# A nanobody against a Bacillaceae flagellar brake protein

## The starting interface

The starting design was a 112-residue nanobody (VHH) that lay across several strands and an adjoining loop of a flagellar brake protein from Bacillaceae. All structures and binding effects described here were computed by prediction, not measured in a laboratory.

Target sequence: MIRIQRREYVRVDTTLDVAVHPLENEFLPFSAVTADISAGGAAILIPNSTQLSQDQELVIWFSLPFQDENIDYIKVEAKILRLIPAENVRFYKVPLQFKNIDELTRQKLIRFCFQQQIQMRRKGLMAE

Starting binder: EVQLVESGGGLVQAGGSLRLSCVASGINANLNLAAWYRQPPGNERDWVATIQGDLTDYADSVKGRFTVSRDNAKNTLYLQMNSLEPEDTATYYCWDGSRNIWGQGTLVTVSS

Here is the predicted structure of the unmutated complex.
Amino acid sequence: MIRIQRREYVRVDTTLDVAVHPLENEFLPFSAVTADISAGGAAILIPNSTQLSQDQELVIWFSLPFQDENIDYIKVEAKILRLIPAENVRFYKVPLQFKNIDELTRQKLIRFCFQQQIQMRRKGLMAE
Amino acid sequence: EVQLVESGGGLVQAGGSLRLSCVASGINANLNLAAWYRQPPGNERDWVATIQGDLTDYADSVKGRFTVSRDNAKNTLYLQMNSLEPEDTATYYCWDGSRNIWGQGTLVTVSS
């Protein structure tokens, strides 16, 4: 396999409220929460009653709260990689790959993930 | 409990305009992430427009004619509909994306 130089994105375990929309009007929109997020993708928790499939494309709307009370709002297209039963069997953990993301939106995600990583390190030291 | 109430629907001639409202009421009600959908007679519910913060997006069929907006002080979502066509006839629904709740709908009828 030829190794291709690529950027690696910080991934953080954080809970964000999101709205999930169909790409092609295949289902009514619904709310979900993230289990994790990076500038390249996220994992969301969805009820096991949802009729979504691997490789299905979605549109995800996030709010990205920062420590200085600023909020960035973003919209991204995403593809479902797989559906993994969660510990709570009423949910799937659904890893997503972001697609067609513009550079401004990717930079917002990078900054958000970096600030979240710093915050989690501070809480870990304080929770001793 | 949060409730959504749409209003502003009615009968209008083609080429006319209407402004729909969706008022969110209840404890901690807000419409920071919200959308409009519509259901034409005998058809499924179709996406019209979404707003979150300062981002908006529209279905291709309504771009340039419809504008979604929000007044946070009134917890009210608006849909300004201009240059209405008979194909815009539908029941219009408000959706609160944060709570995954729907309003009861308001009927818009566009006559030729």

Residues are numbered sequentially along each chain, not by an antibody scheme.

The binder's CDR2 gathered around target Trp61, which met Thr50, Gln52, Leu55 and Asp57. Asp57 also formed a salt bridge with target Lys75. In CDR1, Leu33 rested on target Ala19, while in CDR3, Trp95 covered target Ala19, Pro29 and Phe30. The framework took part too: Tyr37 and Asp46 hydrogen-bonded to target His21 and Asn25 respectively, and Arg45 and Trp102 lay against target Leu28.

## The CDRs across the target's strands

Trial 1 made Thr50→Ser + Asn100→Ser. The threonine had touched target His21 and Trp61, and the asparagine target Phe30. Carrying these edits, the binder was predicted to attach less firmly than the starting design. No reliable bound arrangement emerged. Both edits trimmed contacting side chains, so lost packing was a possible cause.

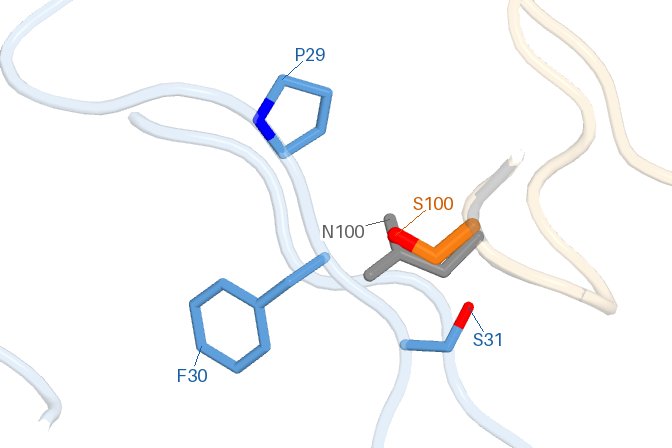
Binder Asn100→Ser, with the old side chain in gray, the new one in orange, and target Pro29, Phe30 and Ser31 in blue. These views use one predicted model apiece and draw its polar contacts as dashes; only those that persist from model to model count as bonds in the text.

Trial 2 made Leu33→Tyr + Ala35→Leu in CDR1, where the leucine had rested on target Ala19 and the alanine had grazed target His21. Under these edits, predicted affinity went down. The binder could not be placed with confidence, and either larger side chain may have crowded the interface.

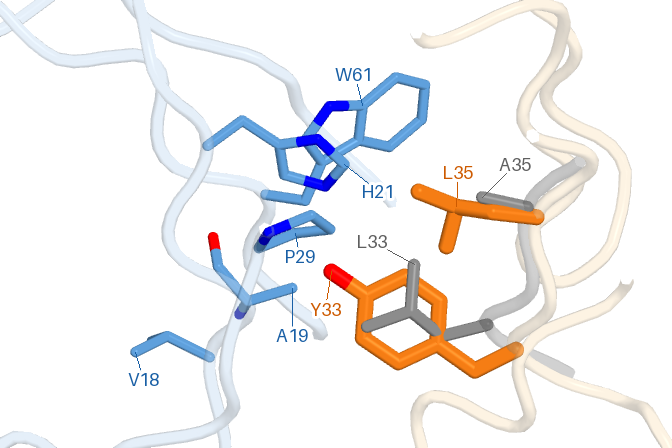
Binder Leu33→Tyr + Ala35→Leu, with target Ala19, His21 and Trp61.

Trial 3 combined Ala35→Leu + Arg99→Ile, at positions that had only brushed target His21 and Ser31 respectively. Following these edits, the binder was expected to bind less tightly. Its placement was again uncertain. Two losses sharing Leu35 suggested limited room there, though neither isolated that edit.

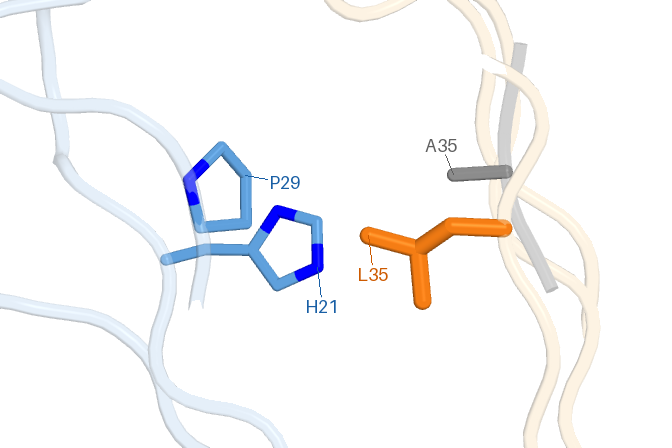
Binder Ala35→Leu, with target His21 and Pro29.

Trial 4 made Leu55→Asn + Gly97→Leu. Leu55 had lain against target Trp61, Tyr73 and Ile74, and Gly97 had made a backbone hydrogen bond to target Ser31. After these edits, the modelled binder held on more loosely than the starting design. No dependable contacts could be read. A polar amide may have suited the hydrophobic patch poorly, or a side chain at position 97 may have hindered the backbone's approach.

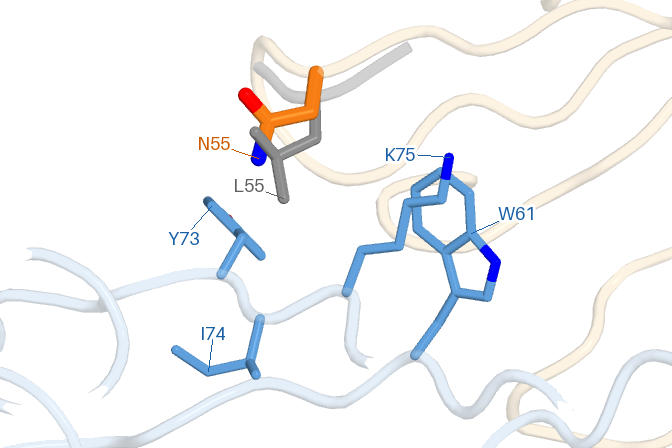
Binder Leu55→Asn, with target Trp61, Tyr73, Ile74 and Lys75.

## Light contacts from CDR1 and CDR2

Trial 5 made Asn32→Ile + Thr56→Tyr, replacing residues that had skimmed target Tyr73 and Trp61 respectively. The sequence containing them was predicted to bind more tightly, and it became the best design so far. Ile32 had no persistent target contact, and Tyr56 still only skimmed Trp61. Elsewhere, binder Trp47 gained a backbone hydrogen bond to target Asn25. The local contacts did not explain the gain, which may have come from a shift in how the binder sat.

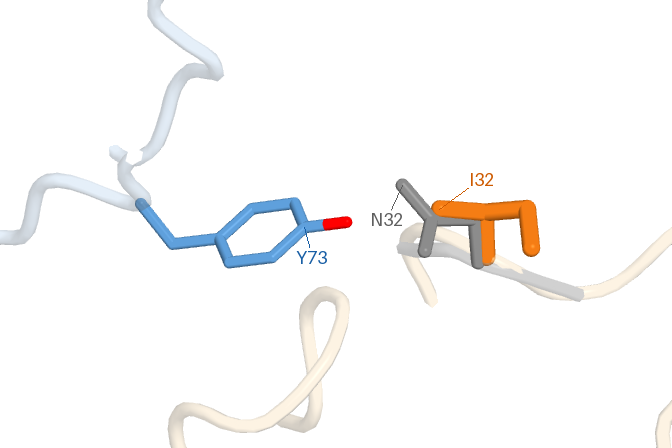
Binder Asn32→Ile, with target Tyr73.

Trial 6 applied Ala35→Gly to that design, removing a methyl group from a residue that grazed target His21. The edit destabilized the modelled complex. Gly35 made no lasting contact, and three hydrogen bonds disappeared: binder Tyr37 to target His21, binder Trp47 to target Asn25, and binder Gln52 to the backbone of target Phe62. Tyr37 did gain packing against target Leu28. Taken with the leucine trials, this suggested that alanine filled a small space that helped seat its neighbours.

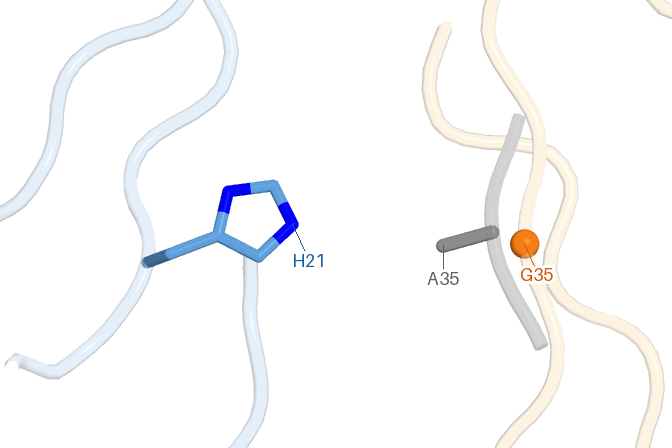
Binder Ala35→Gly, with target His21.

## CDR2 over target Trp61

Trial 7 made Thr50→Leu + Leu55→Phe. In the best design so far, Thr50 met target Trp61, while Leu55 spanned target Trp61, Tyr73, Ile74 and Lys75. With this pair, the binder was predicted to attach far less firmly. There was no trustworthy bound structure, but the added bulk may have exceeded the room around Trp61.

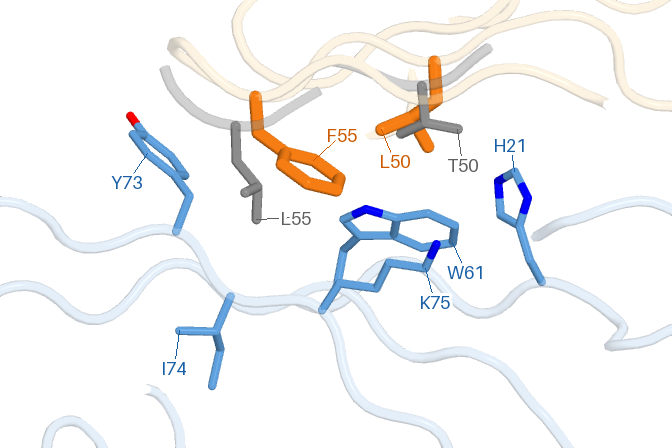
Binder Thr50→Leu + Leu55→Phe, with target His21, Trp61, Tyr73, Ile74 and Lys75.

Trial 8 made Thr50→Tyr + Gln52→Tyr. The threonine had rested on target Trp61. The glutamine had touched target Trp61, Phe62 and Tyr73, and had hydrogen-bonded to the Phe62 backbone and to target Ser63. Under these edits, computed affinity fell sharply. The binding geometry was unresolved, and two rigid rings were plausibly too much to fit against this already aromatic surface.

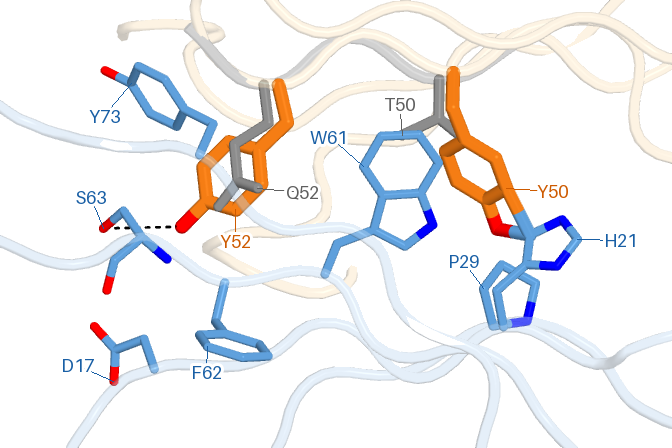
Binder Thr50→Tyr + Gln52→Tyr, with target His21, Trp61, Phe62, Ser63 and Tyr73.

Trial 9 changed the same threonine beside target Trp61 on its own, with Thr50→Gln. Following this edit, the binder was expected to bind much less tightly. It had no convincing position on the target. An edit at position 50 was thus enough for a large loss, probably because a long, flexible amide could not stand in for compact threonine.

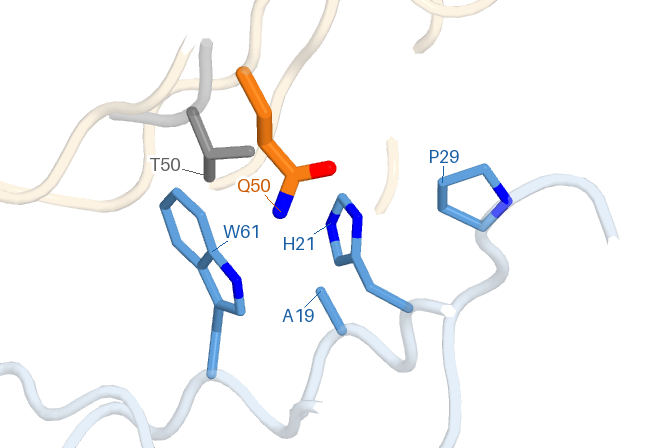
Binder Thr50→Gln, with target Ala19, His21, Pro29 and Trp61.

## CDR3 and CDR2, from target Ala19 to Tyr73

Trial 10 made Trp95→Gln, where the indole had covered target Ala19, His21, Pro29 and Phe30. After this edit, the modelled binder held on far more loosely than the best design so far. The glutamine's contacts could not be established. It most likely lacked the broad, flat surface that let tryptophan bridge these residues.

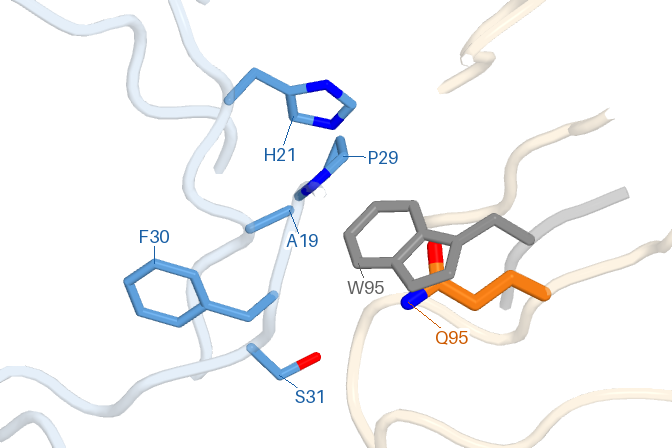
Binder Trp95→Gln, with target Ala19, His21, Pro29, Phe30 and Ser31.

Trial 11 made Gly53→Thr + Ser98→Gly, at positions in faint contact with target Tyr73 and Ser31 respectively. The resulting sequence was predicted to bind much more loosely. It gave no reliable complex, and such faint original contacts did not explain the loss. Glycine permits backbone angles that other residues resist, so removing one or adding one may have altered a loop's shape.

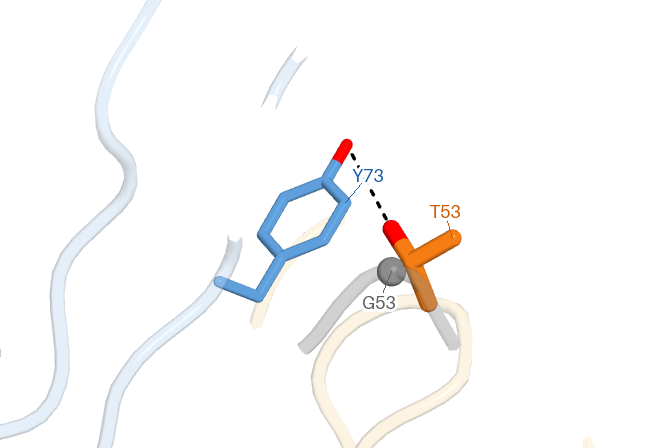
Binder Gly53→Thr, with target Tyr73.

Trial 12 made Thr50→Ile + Arg99→His. The threonine had sat against target Trp61, and the arginine had brushed target Ser31. The pair destabilized the predicted complex. Ile50 packed against target His21 and Trp61, while His99 made no stable contact. Binder Tyr37 and Trp47 gained packing with target Leu28 and His21 respectively, but binder Asp57 and Trp95 lost theirs with target Lys75 and His21. Isoleucine branches at the beta carbon as threonine does, which may have preserved the docking even as its extra bulk disturbed other contacts. The share due to His99 was unknown.

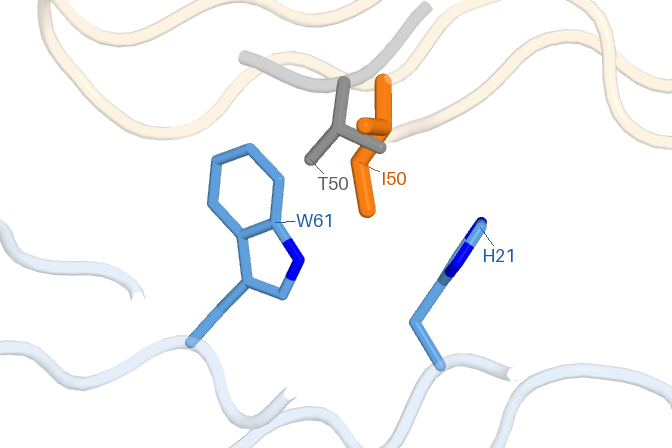
Binder Thr50→Ile, with target His21 and Trp61.

Trial 13 made Gly53→Tyr + Asn100→Leu. The glycine had just reached target Tyr73, and the asparagine by then made a backbone hydrogen bond to target Ser31. Carrying both edits, the binder was expected to attach far less firmly. Its placement was unclear. As in trial 11, a need for glycine at position 53 could account for this, although Leu100 might also have disturbed CDR3.

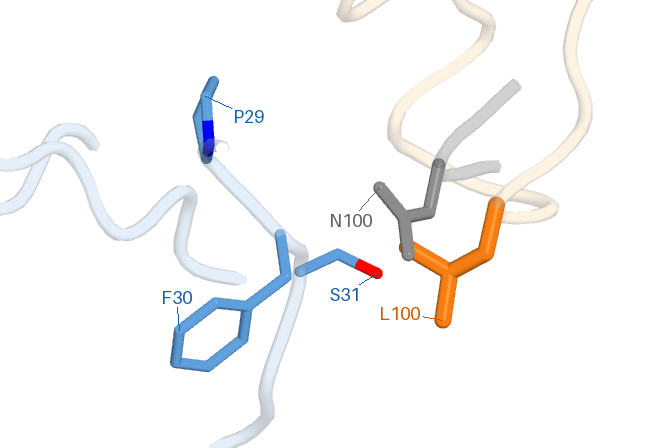
Binder Asn100→Leu, with target Pro29, Phe30 and Ser31.

Trial 14 made Asp54→Ser + Ser98→Ile, replacing residues that had lightly touched target Tyr73 and Ser31 respectively. Under these edits, predicted affinity rose greatly, and both were carried forward. Ser54 still grazed Tyr73, and Ile98 made light contact with target Asp17 as well as Ser31. Binder Leu33 gained packing against target Trp61, and binder Thr50 gained a hydrogen bond to target His21. Removing a charge from CDR2 or stiffening CDR3 with a branched residue may have seated the central interface better, but neither edit was tested alone.

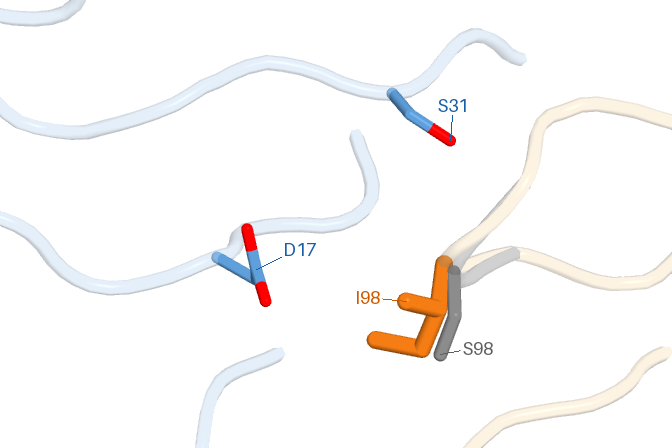
Binder Ser98→Ile, with target Asp17 and Ser31.

## CDR2 beside target Phe62 and Lys75

Trial 15 made Gln52→Leu. The glutamine had lain against target Phe62 and Tyr73, with hydrogen bonds to the Phe62 backbone and to target Ser63. After this edit, the modelled binder held on more tightly than the best design so far, and the edit was kept. Leu52 gave up those hydrogen bonds and nestled against target Trp61, Phe62 and Tyr73. A buried amide must repay the cost of shedding water, so a nonpolar side chain of similar size probably suited these aromatic neighbours better.

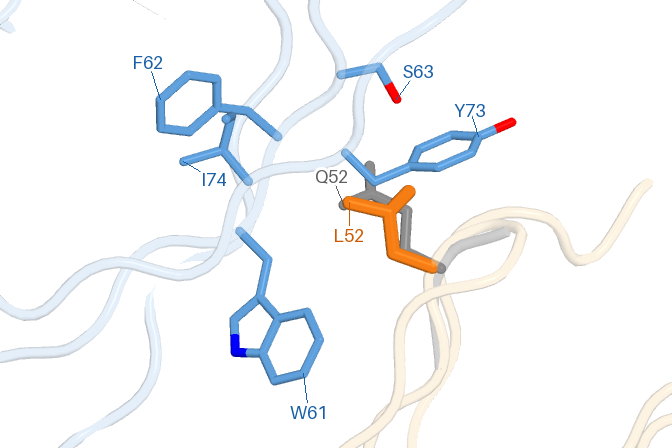
Binder Gln52→Leu, with target Trp61, Phe62, Ser63 and Tyr73.

Trial 16 made Leu52→Phe + Gly53→Trp. The leucine had met target Trp61, Phe62 and Tyr73, and the glycine had skimmed Tyr73. The sequence containing this pair was computed to bind far more loosely. No credible bound arrangement was found. The rings may have overfilled the site, and the result matched the large losses in the other pairs that replaced Gly53.

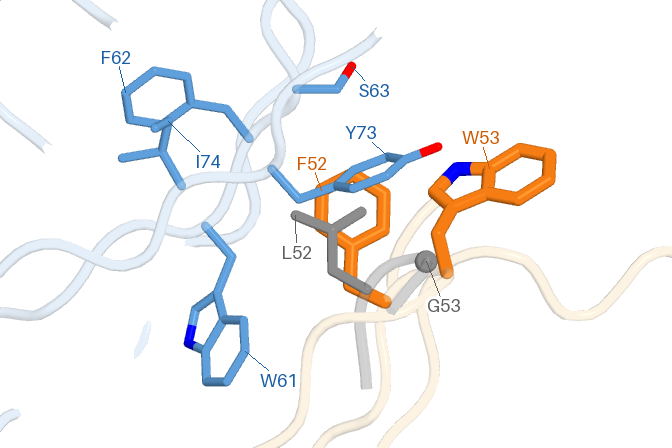
Binder Leu52→Phe + Gly53→Trp, with target Trp61, Phe62, Ser63 and Tyr73.

Trial 17 made Asp57→Glu. The aspartate had touched target Trp61 and Lys75, forming a salt bridge with the lysine. The edit destabilized the predicted complex and was dropped. Glu57 still touched both residues but made no salt bridge. Binder Thr50 also lost its hydrogen bond to target His21, and binder Leu55 its packing with target Ile74. Since the charge was unchanged, the extra methylene probably put the carboxylate out of position.

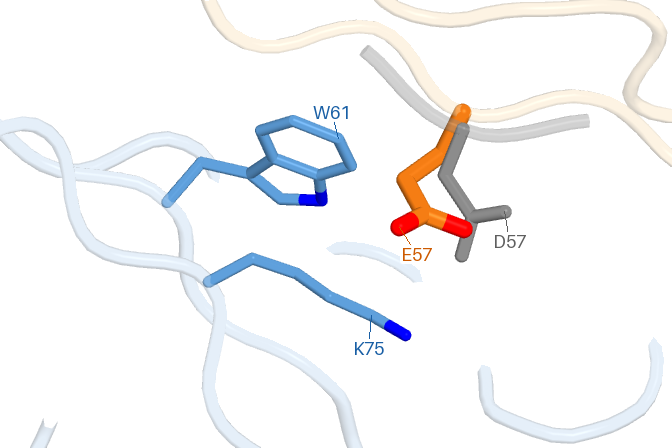
Binder Asp57→Glu, with target Trp61 and Lys75.

## The interface as a whole

The best design overall came from trial 15 and carried Asn32→Ile + Gln52→Leu + Asp54→Ser + Thr56→Tyr + Ser98→Ile. It was predicted to bind far better than the starting design, and its interface was modelled with confidence. In that structure, binder Ile98 rested against target Asp17.

Final binder: EVQLVESGGGLVQAGGSLRLSCVASGINANLILAAWYRQPPGNERDWVATILGSLYDYADSVKGRFTVSRDNAKNTLYLQMNSLEPEDTATYYCWDGIRNIWGQGTLVTVSS

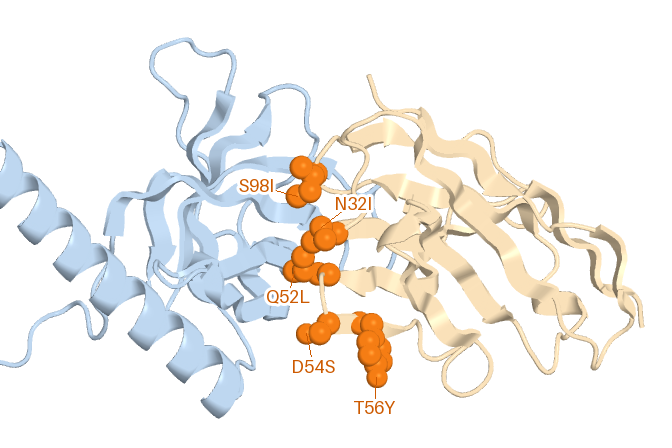
The whole final complex, with the target in pale blue, the binder in pale orange, and side chains that differ from the start as orange spheres.

The predictions favored medium-sized nonpolar side chains on the target patch formed by Trp61, Phe62, Tyr73 and Ile74. Binder Leu52 and Leu55 supplied these, with the clearest evidence for Leu52, which was tested alone. Beside them, the predictions preferred compact Thr50, able both to meet target Trp61 and to hydrogen-bond to target His21, and Asp57, whose length suited the salt bridge to target Lys75.

Over target Ala19, His21, Pro29 and Phe30, they favored the broad ring of binder Trp95, with small Ala35 near His21. The best design also retained binder Leu33 on target Ala19, the hydrogen bond from binder Tyr37 to target His21, and backbone hydrogen bonds from binder Gly97 and Trp47 to target Ser31 and Asn25 respectively.

The predictions disfavored longer or bulkier residues at binder position 50, glycine at 35, glutamine at 95 and glutamate at 57. Aromatic rings at 52 or 55, leucine at 35 and replacements of Gly53 also fared poorly, though only paired edits tested them. Two of the three predicted gains came from lightly contacting positions, which made the rim worth exploring while the central packing was preserved.